Antibody Fv variants against a yeast cyclin-like subunit

The target was the cyclin N-terminal domain of the RNA polymerase II holoenzyme cyclin-like subunit from Saccharomyces cerevisiae.

Target sequence: DSKQNGIEQSITKNIPITHRDLHYDKDYNLRIYCYFLIMKLGRRLNIRQYALATAHIYLSRFLIKASVREINLYMLVTTCVYLACKVEECPQYIRTLVSEARTLWPEFIPPDPTKVTEFEFYLLEELESYLI

Starting binder, with its heavy chain (HC) and light chain (LC) each numbered sequentially: VH: QVQLVQSGAEVKKPGASVKVSCKASGYDFTEYTIHWVRQAPGQGLEWMGRINIEFNLTKYAPRLQDRVTMTRDTSTSTVYMELSSLRSEDTAVYYCARSSSPLSYGMDVWGQGTTVTVSS VL: DVVMTQSPLSLPVTLGQPASISCKSSQSLPDSRGNSELNWFQQRPGQSPRRLIYKISNRASGVPDRFSGSGSGTDFTLKISRVEAEDVGVYYCMQSRLLLATFGQGTRLEIK

Predicted complex (target, then binder):
């Protein structure tokens, strides 16, 4: 289900930023784009595939209830990777994670690493609600 | 110093919508969450939902989620609560309240309240 | 859905005497992350609510030390060691388990 080629580039070029609401469960191209973002960060940090797969699951669960148009998708990706690595017992240093995410997405990732831990609070709340 | 100032009273007919504003001052607006709580005449407090300002993450009470929308404008440090398809039971005082920290639901600063009256 | 039940709903108290307000939740409040968000609020007549107690037992800034909170699990208590005239109003407990906040019905404290 994952491919890294011209499809990923086409998707990123054409991701809408309009008032059109995008549902993660109903938009295959959006799922591919999110996978691409996770893989891109994971490769810079040499993160193992099973942790990246866990990050995908977290992102998918979060986006069932949230509008992609209204949130910082790049913060969500970064935070899902952070949490997944902790859960899979291969934790990343938060400052290294934020530095690499900022290199990829400087307009969307704040330099203060505590913003990832703050976002993580909301991510965990949504994941716990889903697991009940 | 920390202050939340709400828009003025509203009188609406059933079926209409109302949009109440809440302007924050005296603190870093993006570092806190804003909650909305209403109180019908002679009744207790009812939590309506919250919006995290920095991340634009909303959560609404299930009984209201189909009718309530919360938005924010960081350029004016203002939060809006819009309630649609108004009914007479929506007559209440509507409060905004700031969380006591980015990660808390403790509401330490409250607005003065906005009376919304729904009558035919 | 977490239901918060306060008792009593009406509490007449003689000045200088202690007062105690109970708040019971339908579910245990600690979540899997240990976040226990049980708060107490006071609403004086004609005013907006104000926070008295957060995280079960911590007094908010400016709250006199005659107010204290305690409890765990499903049972929580707000105590006033010596009631003063300024304490008249309605007291609410509130929980925020699972991102949803729920208030108790309120306890109206009055001076006899």
């Amino acid at each position: 289900d994952s491919k890294q080629n011209g499809i990923e580039q086409s998707i990123t070029k054409n991701i809408p930023i309009t008032h059109r609401d995008l549902h993660y469960d109903k938009d295959y191209n959006l799922r591919i784009y999110c996978y691409f973002l996770i893989m891109k960060l994971g490769r810079r940090l040499n993160i193992r595939q099973y942790a990246l797969a866990t990050a995908h699951i977290y992102l998918s669960r979060f986006l069932i209830k949230a509008s992609v148009r209204e949130i910082n998708l790049y913060m969500l990706v970064t935070t899902c990777v952070y949490l997944a690595c902790k859960v899979e017992e291969c934790p990343q240093y938060i400052r290294t994670l934020v530095s690499e995410a900022r290199t990829l997405w400087p307009e969307f990732i704040p330099p203060d690493p505590t913003k990832v831990t703050e976002f993580e609070f909301y991510l965990l709340e949504e994941l716990e609600s889903y697991l009940i | 110093q920390v202050q939340l100032v709400q828009s003025g009273a509203e009188v609406k007919k059933p079926g209409a919508s109302v949009k109440v504003s809440c302007k924050a001052s005296g603190y870093d607006f993006t570092e806190y969450t804003i909650h909305w709580v209403r109180q019908a005449p002679g009744q207790g407090l009812e939590w309506m939902g919250r919006i995290n300002i920095e991340f634009n993450l909303t959560k609404y009470a299930p009984r209201l989620q189909d009718r309530v929308t919360m938005t924010r404008d960081t350029s004016t440090s203002t939060v809006y609560m819009e309630l649609s398809s108004l009914r007479s039971e929506d007559t209440a005082v509507y409060y905004c309240a700031r969380s006591s920290s980015p990660l808390s639901y403790g509401m330490d600063v409250w607005g003065q309240g906005t009376t919304v009256t729904v009558s035919s | 859905d977490v239901v918060m039940t306060q008792s009593p709903l009406s509490l007449p108290v003689t000045l200088g005497q202690p007062a105690s307000i109970s708040c019971k939740s339908s579910q245990s409040l600690p979540d899997s992350r240990g976040n226990s968000e049980l708060n107490w609020f006071q609403q004086r007549p004609g005013q907006s609510p104000r926070r008295l107690i957060y995280k079960i037992s911590n007094r908010a800034s400016g709250v006199p030390d005659r107010f204290s909170g305690s409890g765990s699990g499903t049972d929580f208590t707000l105590k006033i060691s010596r009631v003063e005239a300024e304490d008249v109003g309605v007291y609410y407990c509130m929980q925020s388990r699972l991102l949803l906040a729920t208030f108790g019905q309120g306890t109206r404290l009055e001076i006899k």

All structures and binding outcomes here were computed predictions, with no measurements behind them.

The first variant changed HC threonine 58 to isoleucine in CDR-H2, and LC leucine 99 to glycine and leucine 100 to arginine in CDR-L3. Only LC Leu99 had made steady contact, packing against target Glu125. With these substitutions, predicted binding went up relative to the start, and the variant became the running best. The LC Gly99 backbone and HC Tyr105 both hydrogen bonded to target Glu125, and the LC Ser32 backbone to target Glu128. Removing the leucine may have let polar groups reach the glutamate, although no substitution was tested alone.

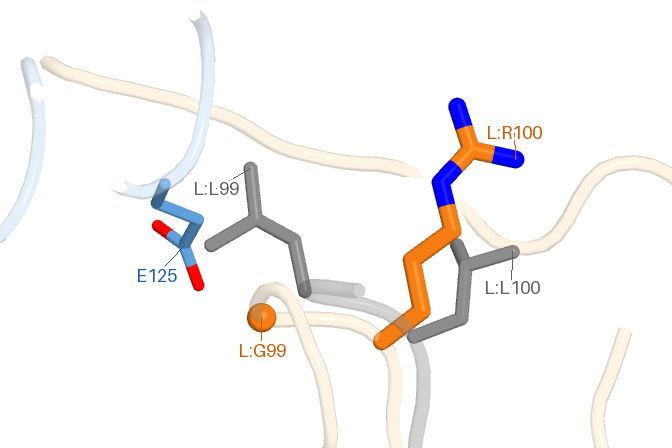
LC leucine 99 to glycine and leucine 100 to arginine, with old side chains in gray, new ones in orange and target Glu125 in blue. Here and below, any dashes link polar atoms that lie close in one sampled model; the text goes by what most predictions agree on, which may be fewer bonds.

HC serine 104 to aspartate in CDR-H3 came with LC glutamate 37 to glutamine in CDR-L1 and LC leucine 98 to arginine in CDR-L3. Only the leucine had engaged the target steadily, at Glu128 and Ile132. Set against the running best, this variant was a weaker predicted binder. LC Arg98 formed a salt bridge with target Glu128, but LC Ser32 lost its hydrogen bond there. An added aspartate may have suited this acidic surface poorly, though the cause was not isolated.

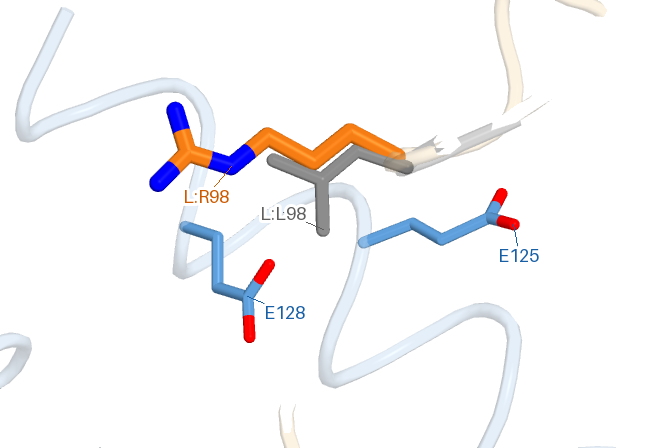
LC leucine 98 to arginine, with target Glu125 and Glu128.

HC glutamate 31 to arginine reversed a CDR-H1 charge that had paired with target Lys115 while lying near target Glu118. In the model, this appeared to leave the binder better at binding, and it was carried forward. HC Arg31 bridged to target Glu118 and now faced a like charge in Lys115. Since attraction and repulsion simply traded partners, the benefit probably reflected a better match to the largely acidic helix.

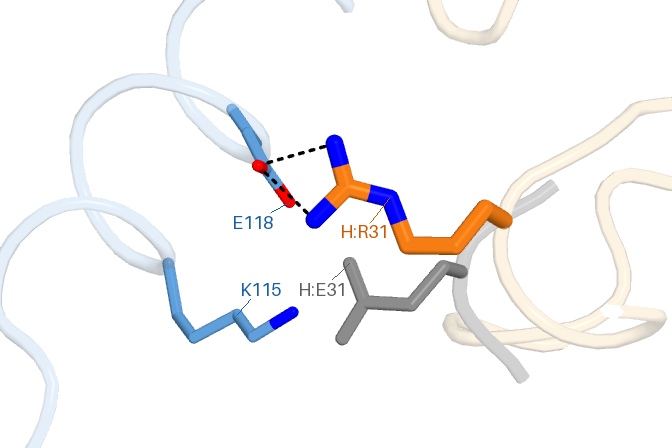
HC glutamate 31 to arginine, with target Lys115 and Glu118.

HC asparagine 52 to valine replaced a CDR-H2 residue that both packed against and hydrogen bonded to target Tyr122. The binder was predicted to outperform the running best and took its place. HC Val52 kept the packing without the hydrogen bond, suggesting that a compact nonpolar group against the ring was worth more here than a polar partner.

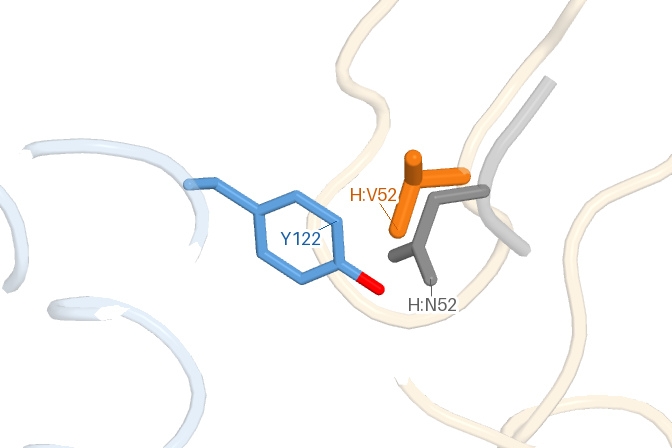
HC asparagine 52 to valine, with target Tyr122.

Next came HC glutamate 54 to aspartate in CDR-H2, LC glutamate 37 to glutamine and LC leucine 98 to glycine. HC Glu54 had paired with target Lys115, LC Glu37 had no steady partner, and LC Leu98 lay against target Glu125, Glu128 and Ser129. Predicted binding was flat, so the running best stood. The pose shifted, with HC Asp54 keeping the salt bridge, LC Gly98 making little contact and HC Arg31 losing its bridge to target Glu118. A new bridge from HC Lys59 to target Glu125 may have compensated.

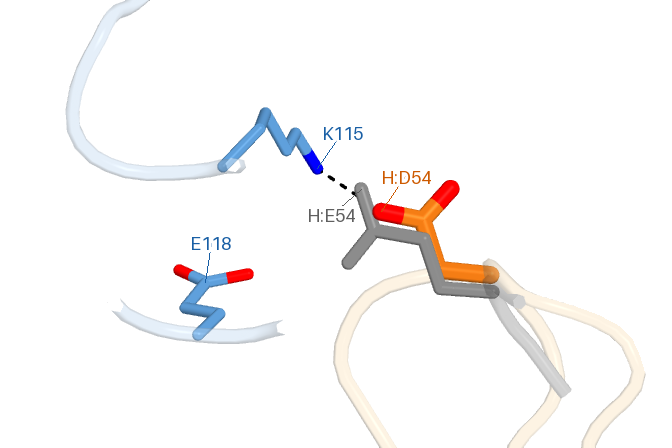
HC glutamate 54 to aspartate, with target Lys115 and Glu118.

Another variant changed HC arginine 31 to isoleucine, lysine 59 to asparagine and leucine 103 to valine, one in each HC CDR. The arginine and lysine had bridged to target Glu118 and Glu126 respectively, and the leucine had rested on target Glu118, Phe121 and Tyr122. Against the running best, this was a far weaker predicted binder. It could not be placed reliably on the target, so no new contacts could be read. Removing positive charges while trimming the packing may have been too much at once.

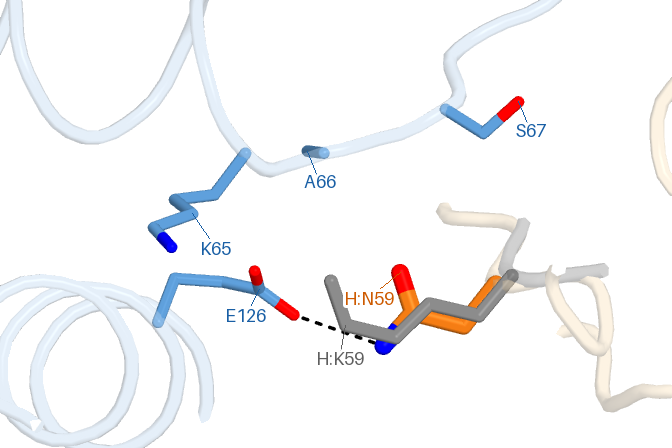
HC lysine 59 to asparagine, with target Lys65, Ala66, Ser67 and Glu126.

LC glutamine 27 to tyrosine altered a CDR-L1 position with no steady contact. In the model, it left the binder no better or worse at binding, and it was not kept. The tyrosine only grazed target Ile132, probably too peripheral a contact to matter.

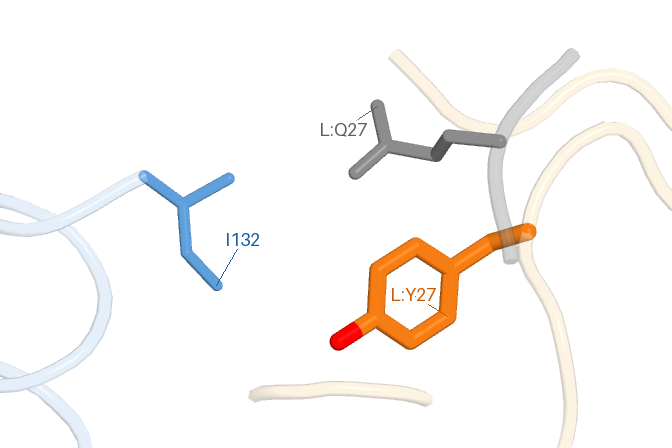
LC glutamine 27 to tyrosine, with target Ile132.

HC leucine 57 to isoleucine in CDR-H2 was assessed with HC leucine 103 to tryptophan and tyrosine 105 to lysine in CDR-H3. All three old residues had touched target Tyr122, with HC Leu57 also reaching Phe62, HC Leu103 reaching Glu118 and Phe121, and HC Tyr105 bonding to Glu125. The binder was predicted to underperform the running best. HC Ile57 stayed packed, but HC Trp103 only brushed target Phe121 and HC Lys105 found no steady partner. The CDR-H3 losses seemed the likelier cause.

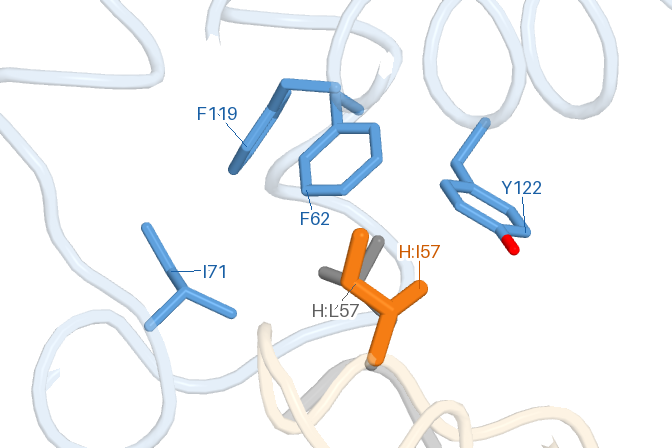
HC leucine 57 to isoleucine, with target Phe62, Ile71, Phe119 and Tyr122.

HC leucine 103 to arginine, on its own, replaced the side chain lying across target Glu118, Phe121 and Tyr122. Computed binding was flat against the running best, which was retained. The arginine packed against target Phe121 and hydrogen bonded to the backbone of target Thr117, plausibly offsetting the lost packing.

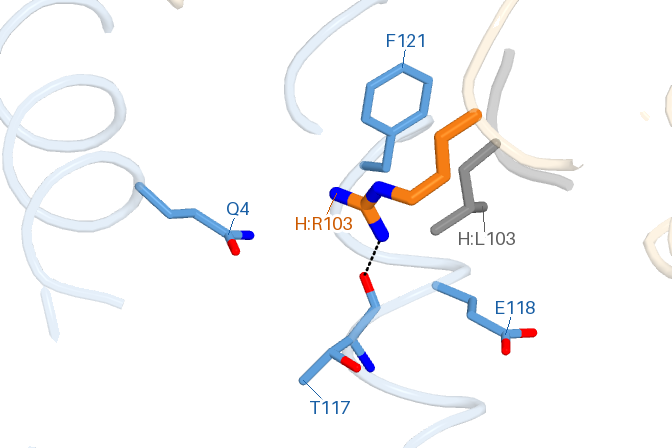
HC leucine 103 to arginine, with target Gln4, Thr117, Glu118 and Phe121.

HC asparagine 56 to glutamine and isoleucine 58 to glutamine in CDR-H2 accompanied LC arginine 97 to histidine in CDR-L3. The asparagine had bonded to the backbone of target Glu70, the isoleucine had grazed target Ser67, and the arginine had paired with target Glu128. This variant was a weaker modelled binder than the running best. Both glutamines hydrogen bonded to the target's Arg69 and Glu70 loop, but LC His97 made no steady contact and HC Arg31 lost its salt bridge. The new bonds apparently did not repay the lost charge pairing.

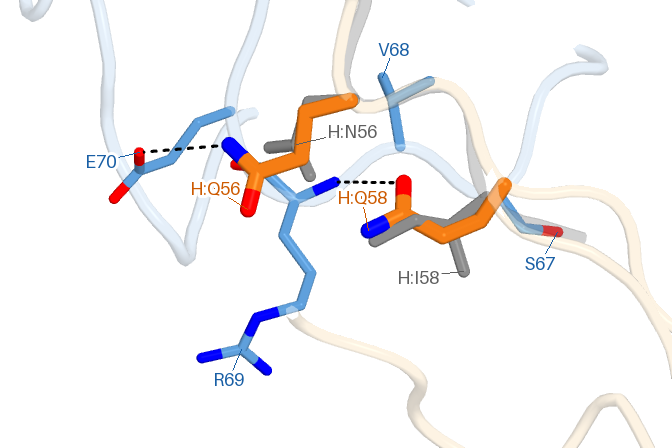
HC asparagine 56 to glutamine and isoleucine 58 to glutamine, with target Ser67 through Glu70.

LC leucine 98 to arginine was then tried alone, replacing packing against target Glu125, Glu128 and Ser129. In the model, binding appeared no better or worse, and the leucine stayed. LC Arg98 hydrogen bonded to target Ser129 and bridged to target Glu128, while LC Arg97 lost its own bridge. One arginine seemed merely to have taken over from the other.

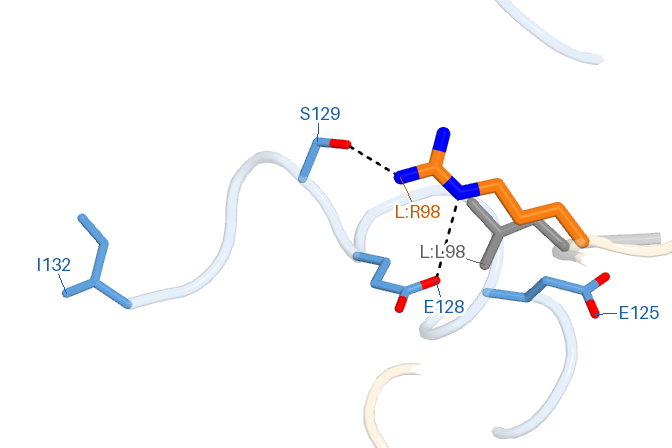
LC leucine 98 to arginine, with target Glu125, Glu128, Ser129 and Ile132.

HC glutamate 54 to aspartate and LC leucine 98 to glycine were assessed with HC serine 99 to proline in CDR-H3. The glutamate had paired with target Lys115, the leucine had packed around target Glu128, and the serine had no steady contact. The binder was predicted to perform like the running best and was set aside. HC Asp54 held the bridge, HC Pro99 found no partner and LC Gly98 only skimmed target Glu125. Either acid appeared able to serve target Lys115.

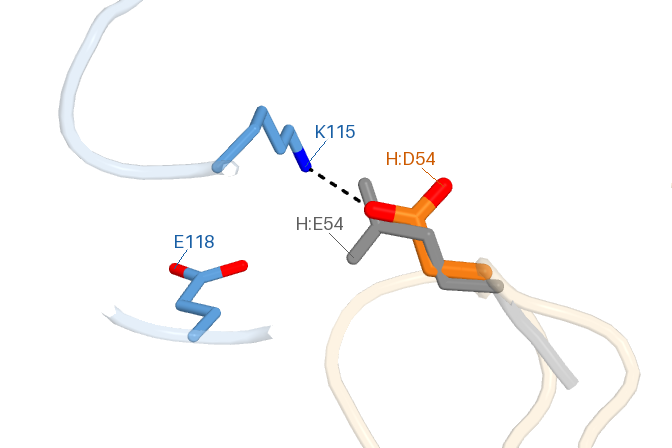
HC glutamate 54 to aspartate, with target Lys115 and Glu118.

HC leucine 103 to arginine and LC leucine 98 to glycine were combined with LC aspartate 31 to glutamate in CDR-L1. The leucines had packed along the target from Glu118 to Ser129, and the aspartate had sat near the like charge of target Glu128. Predicted binding was flat, leaving the running best in place. In a shifted pose, HC Arg103 lay against target Phe121, LC Gly98 made little contact and LC Glu31 made no steady contact. Reduced repulsion may have balanced reduced packing.

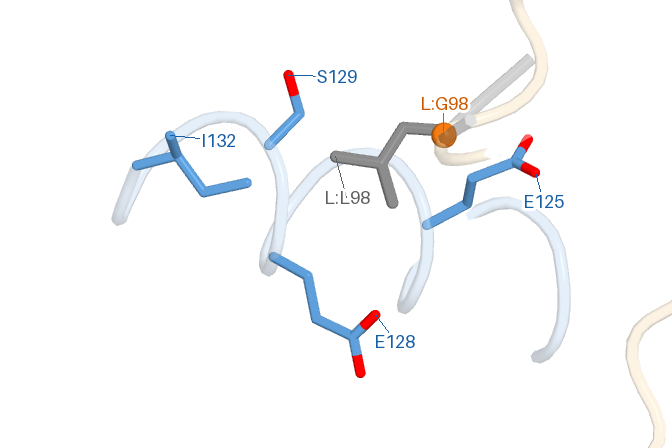
LC leucine 98 to glycine, with target Glu125, Glu128, Ser129 and Ile132.

HC glutamate 54 to serine, HC leucine 103 to isoleucine and LC arginine 97 to alanine altered partners of target Lys115, the Phe121 patch and Glu128 respectively. Set against the running best, the variant was a weaker predicted binder. The pose moved, neither small residue formed a salt bridge, and HC Ile103 kept target Glu118 and Phe121 but lost Tyr122. Losing charge pairs at both ends of the helix was a plausible cause.

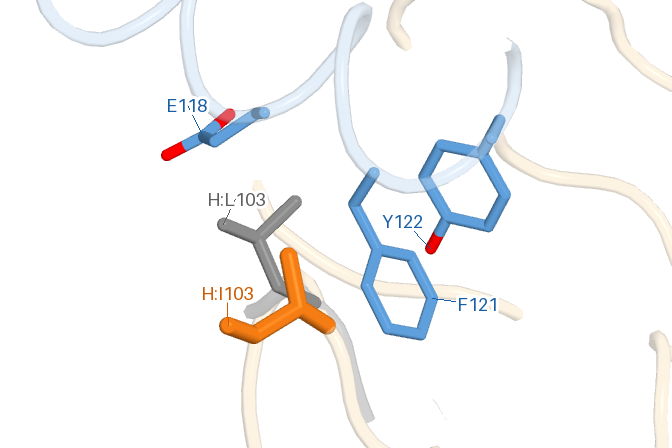
HC leucine 103 to isoleucine, with target Glu118, Phe121 and Tyr122.

HC arginine 31 to serine came with HC leucine 103 to tyrosine and LC leucine 98 to arginine. The old arginine had bridged to target Glu118, and the leucines had packed around target Phe121 and Glu128. In the model, these substitutions appeared to leave the binder worse at binding. HC Ser31 hydrogen bonded to target Lys115 and Glu118, HC Tyr103 reached target Thr117 but not Tyr122, and LC Arg98 paired with target Glu128 while nearing Lys65. As LC Arg98 alone had been neutral, suspicion fell on the HC substitutions.

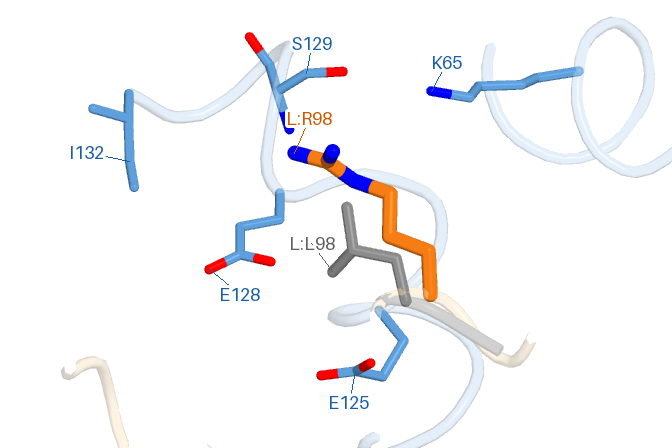
LC leucine 98 to arginine, with target Lys65, Glu125, Glu128, Ser129 and Ile132.

LC serine 32 to lysine changed a CDR-L1 residue that hydrogen bonded to target Glu128 through both backbone and side chain. The binder was predicted to perform like the running best and was not adopted. The lysine kept the backbone bond and lay against the glutamate without a salt bridge, suggesting that side chain identity mattered little here.

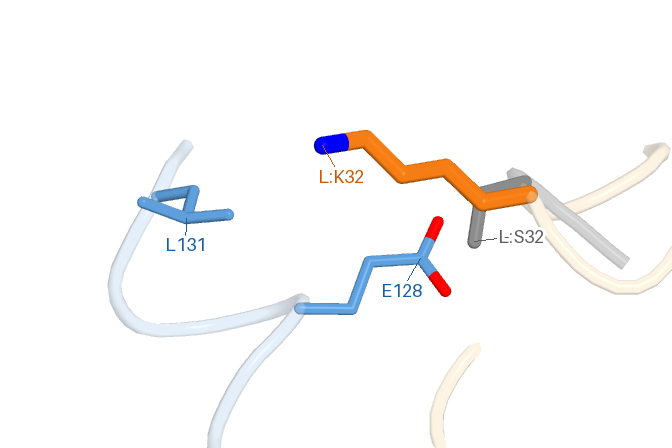
LC serine 32 to lysine, with target Glu128 and Leu131.

HC isoleucine 58 to leucine joined LC serine 32 to arginine and LC arginine 33 to tryptophan. The old residues had respectively grazed target Ser67, bonded to target Glu128 and packed against target Phe121. Modelled binding was flat, and the running best stood. LC Arg32 kept the backbone bond, LC Trp33 packed against target Leu124 and bonded to Glu128, and HC Leu58 brushed target His19. These looked like exchanges of comparable contacts.

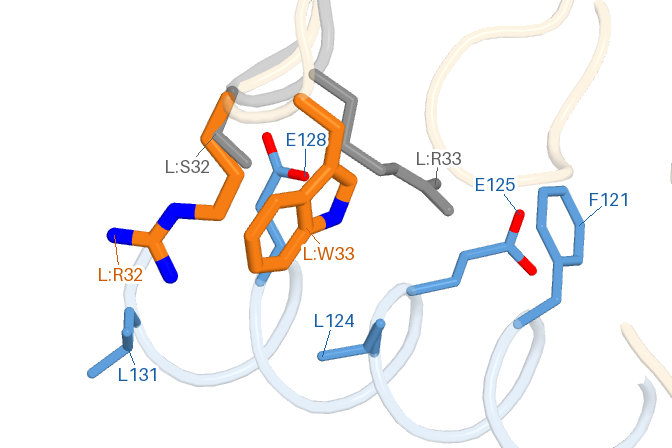
LC serine 32 to arginine and arginine 33 to tryptophan, with target Phe121, Leu124 and Glu128.

HC lysine 59 to tyrosine replaced the CDR-H2 salt bridge partner of target Glu126. Against the running best, this variant was a slightly weaker predicted binder. The tyrosine scarcely reached target Lys65, and HC Arg50 lost its bridge to target Glu125. LC Arg100 picked up target Glu126, which may have softened the loss.

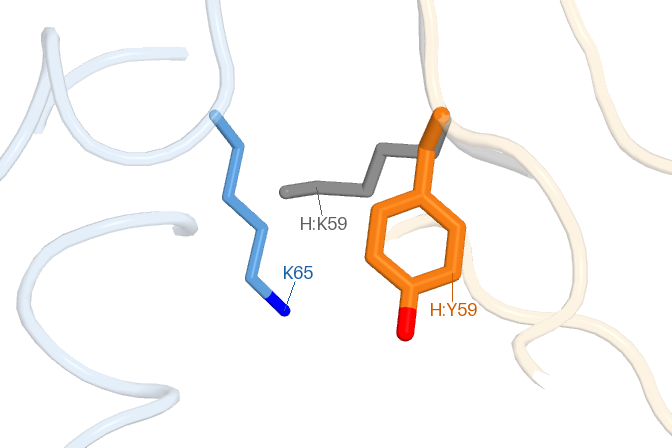
HC lysine 59 to tyrosine, with target Lys65.

The best design overall was the one completed by HC asparagine 52 to valine. It carried HC Arg31, Val52 and Ile58 with LC Gly99 and Arg100, had a confidently modelled interface, and was predicted to bind far better than the start.

Its sequence: VH: QVQLVQSGAEVKKPGASVKVSCKASGYDFTRYTIHWVRQAPGQGLEWMGRIVIEFNLIKYAPRLQDRVTMTRDTSTSTVYMELSSLRSEDTAVYYCARSSSPLSYGMDVWGQGTTVTVSS VL: DVVMTQSPLSLPVTLGQPASISCKSSQSLPDSRGNSELNWFQQRPGQSPRRLIYKISNRASGVPDRFSGSGSGTDFTLKISRVEAEDVGVYYCMQSRLGRATFGQGTRLEIK

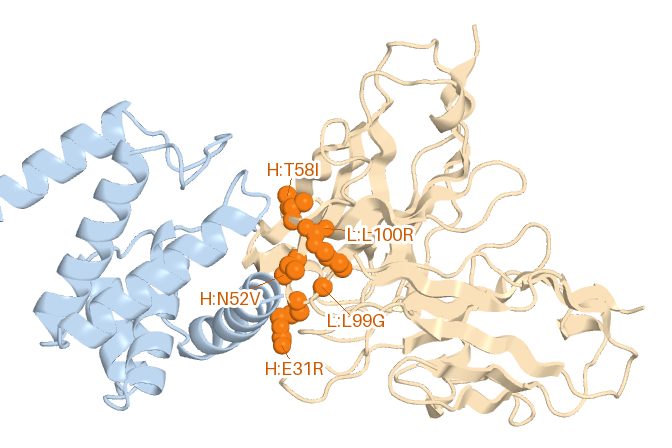
The whole complex, with the target in pale blue, the binder in pale orange and side chains that differ from the start as orange spheres.

The predictions favored a nonpolar center over the target's aromatic residues. HC Val52, Phe55, Leu57, Leu103 and Tyr105 surrounded target Tyr122 and between them reached Phe62, Phe119 and Phe121. Around that center, they favored positive side chains facing the target's glutamates: HC Arg31 at Glu118, HC Arg50 at Glu125, HC Lys59 at Glu126 and LC Arg97 at Glu128. Either acid at HC 54 served target Lys115, and glycine at LC 99 accompanied a gain. Only HC Arg31 and Val52 showed their benefit as single substitutions.

LC 27, 32, 33 and 98 tolerated change without predicted gain, as did HC 103 with arginine. The predictions argued against giving up the positive charge at HC 31, HC 59 or LC 97, replacing HC Tyr105 with lysine, adding aspartate at HC 104, or placing aromatic or beta-branched residues at HC 103. Most of those cautions rested on combined substitutions, so the share owed to each residue remained uncertain.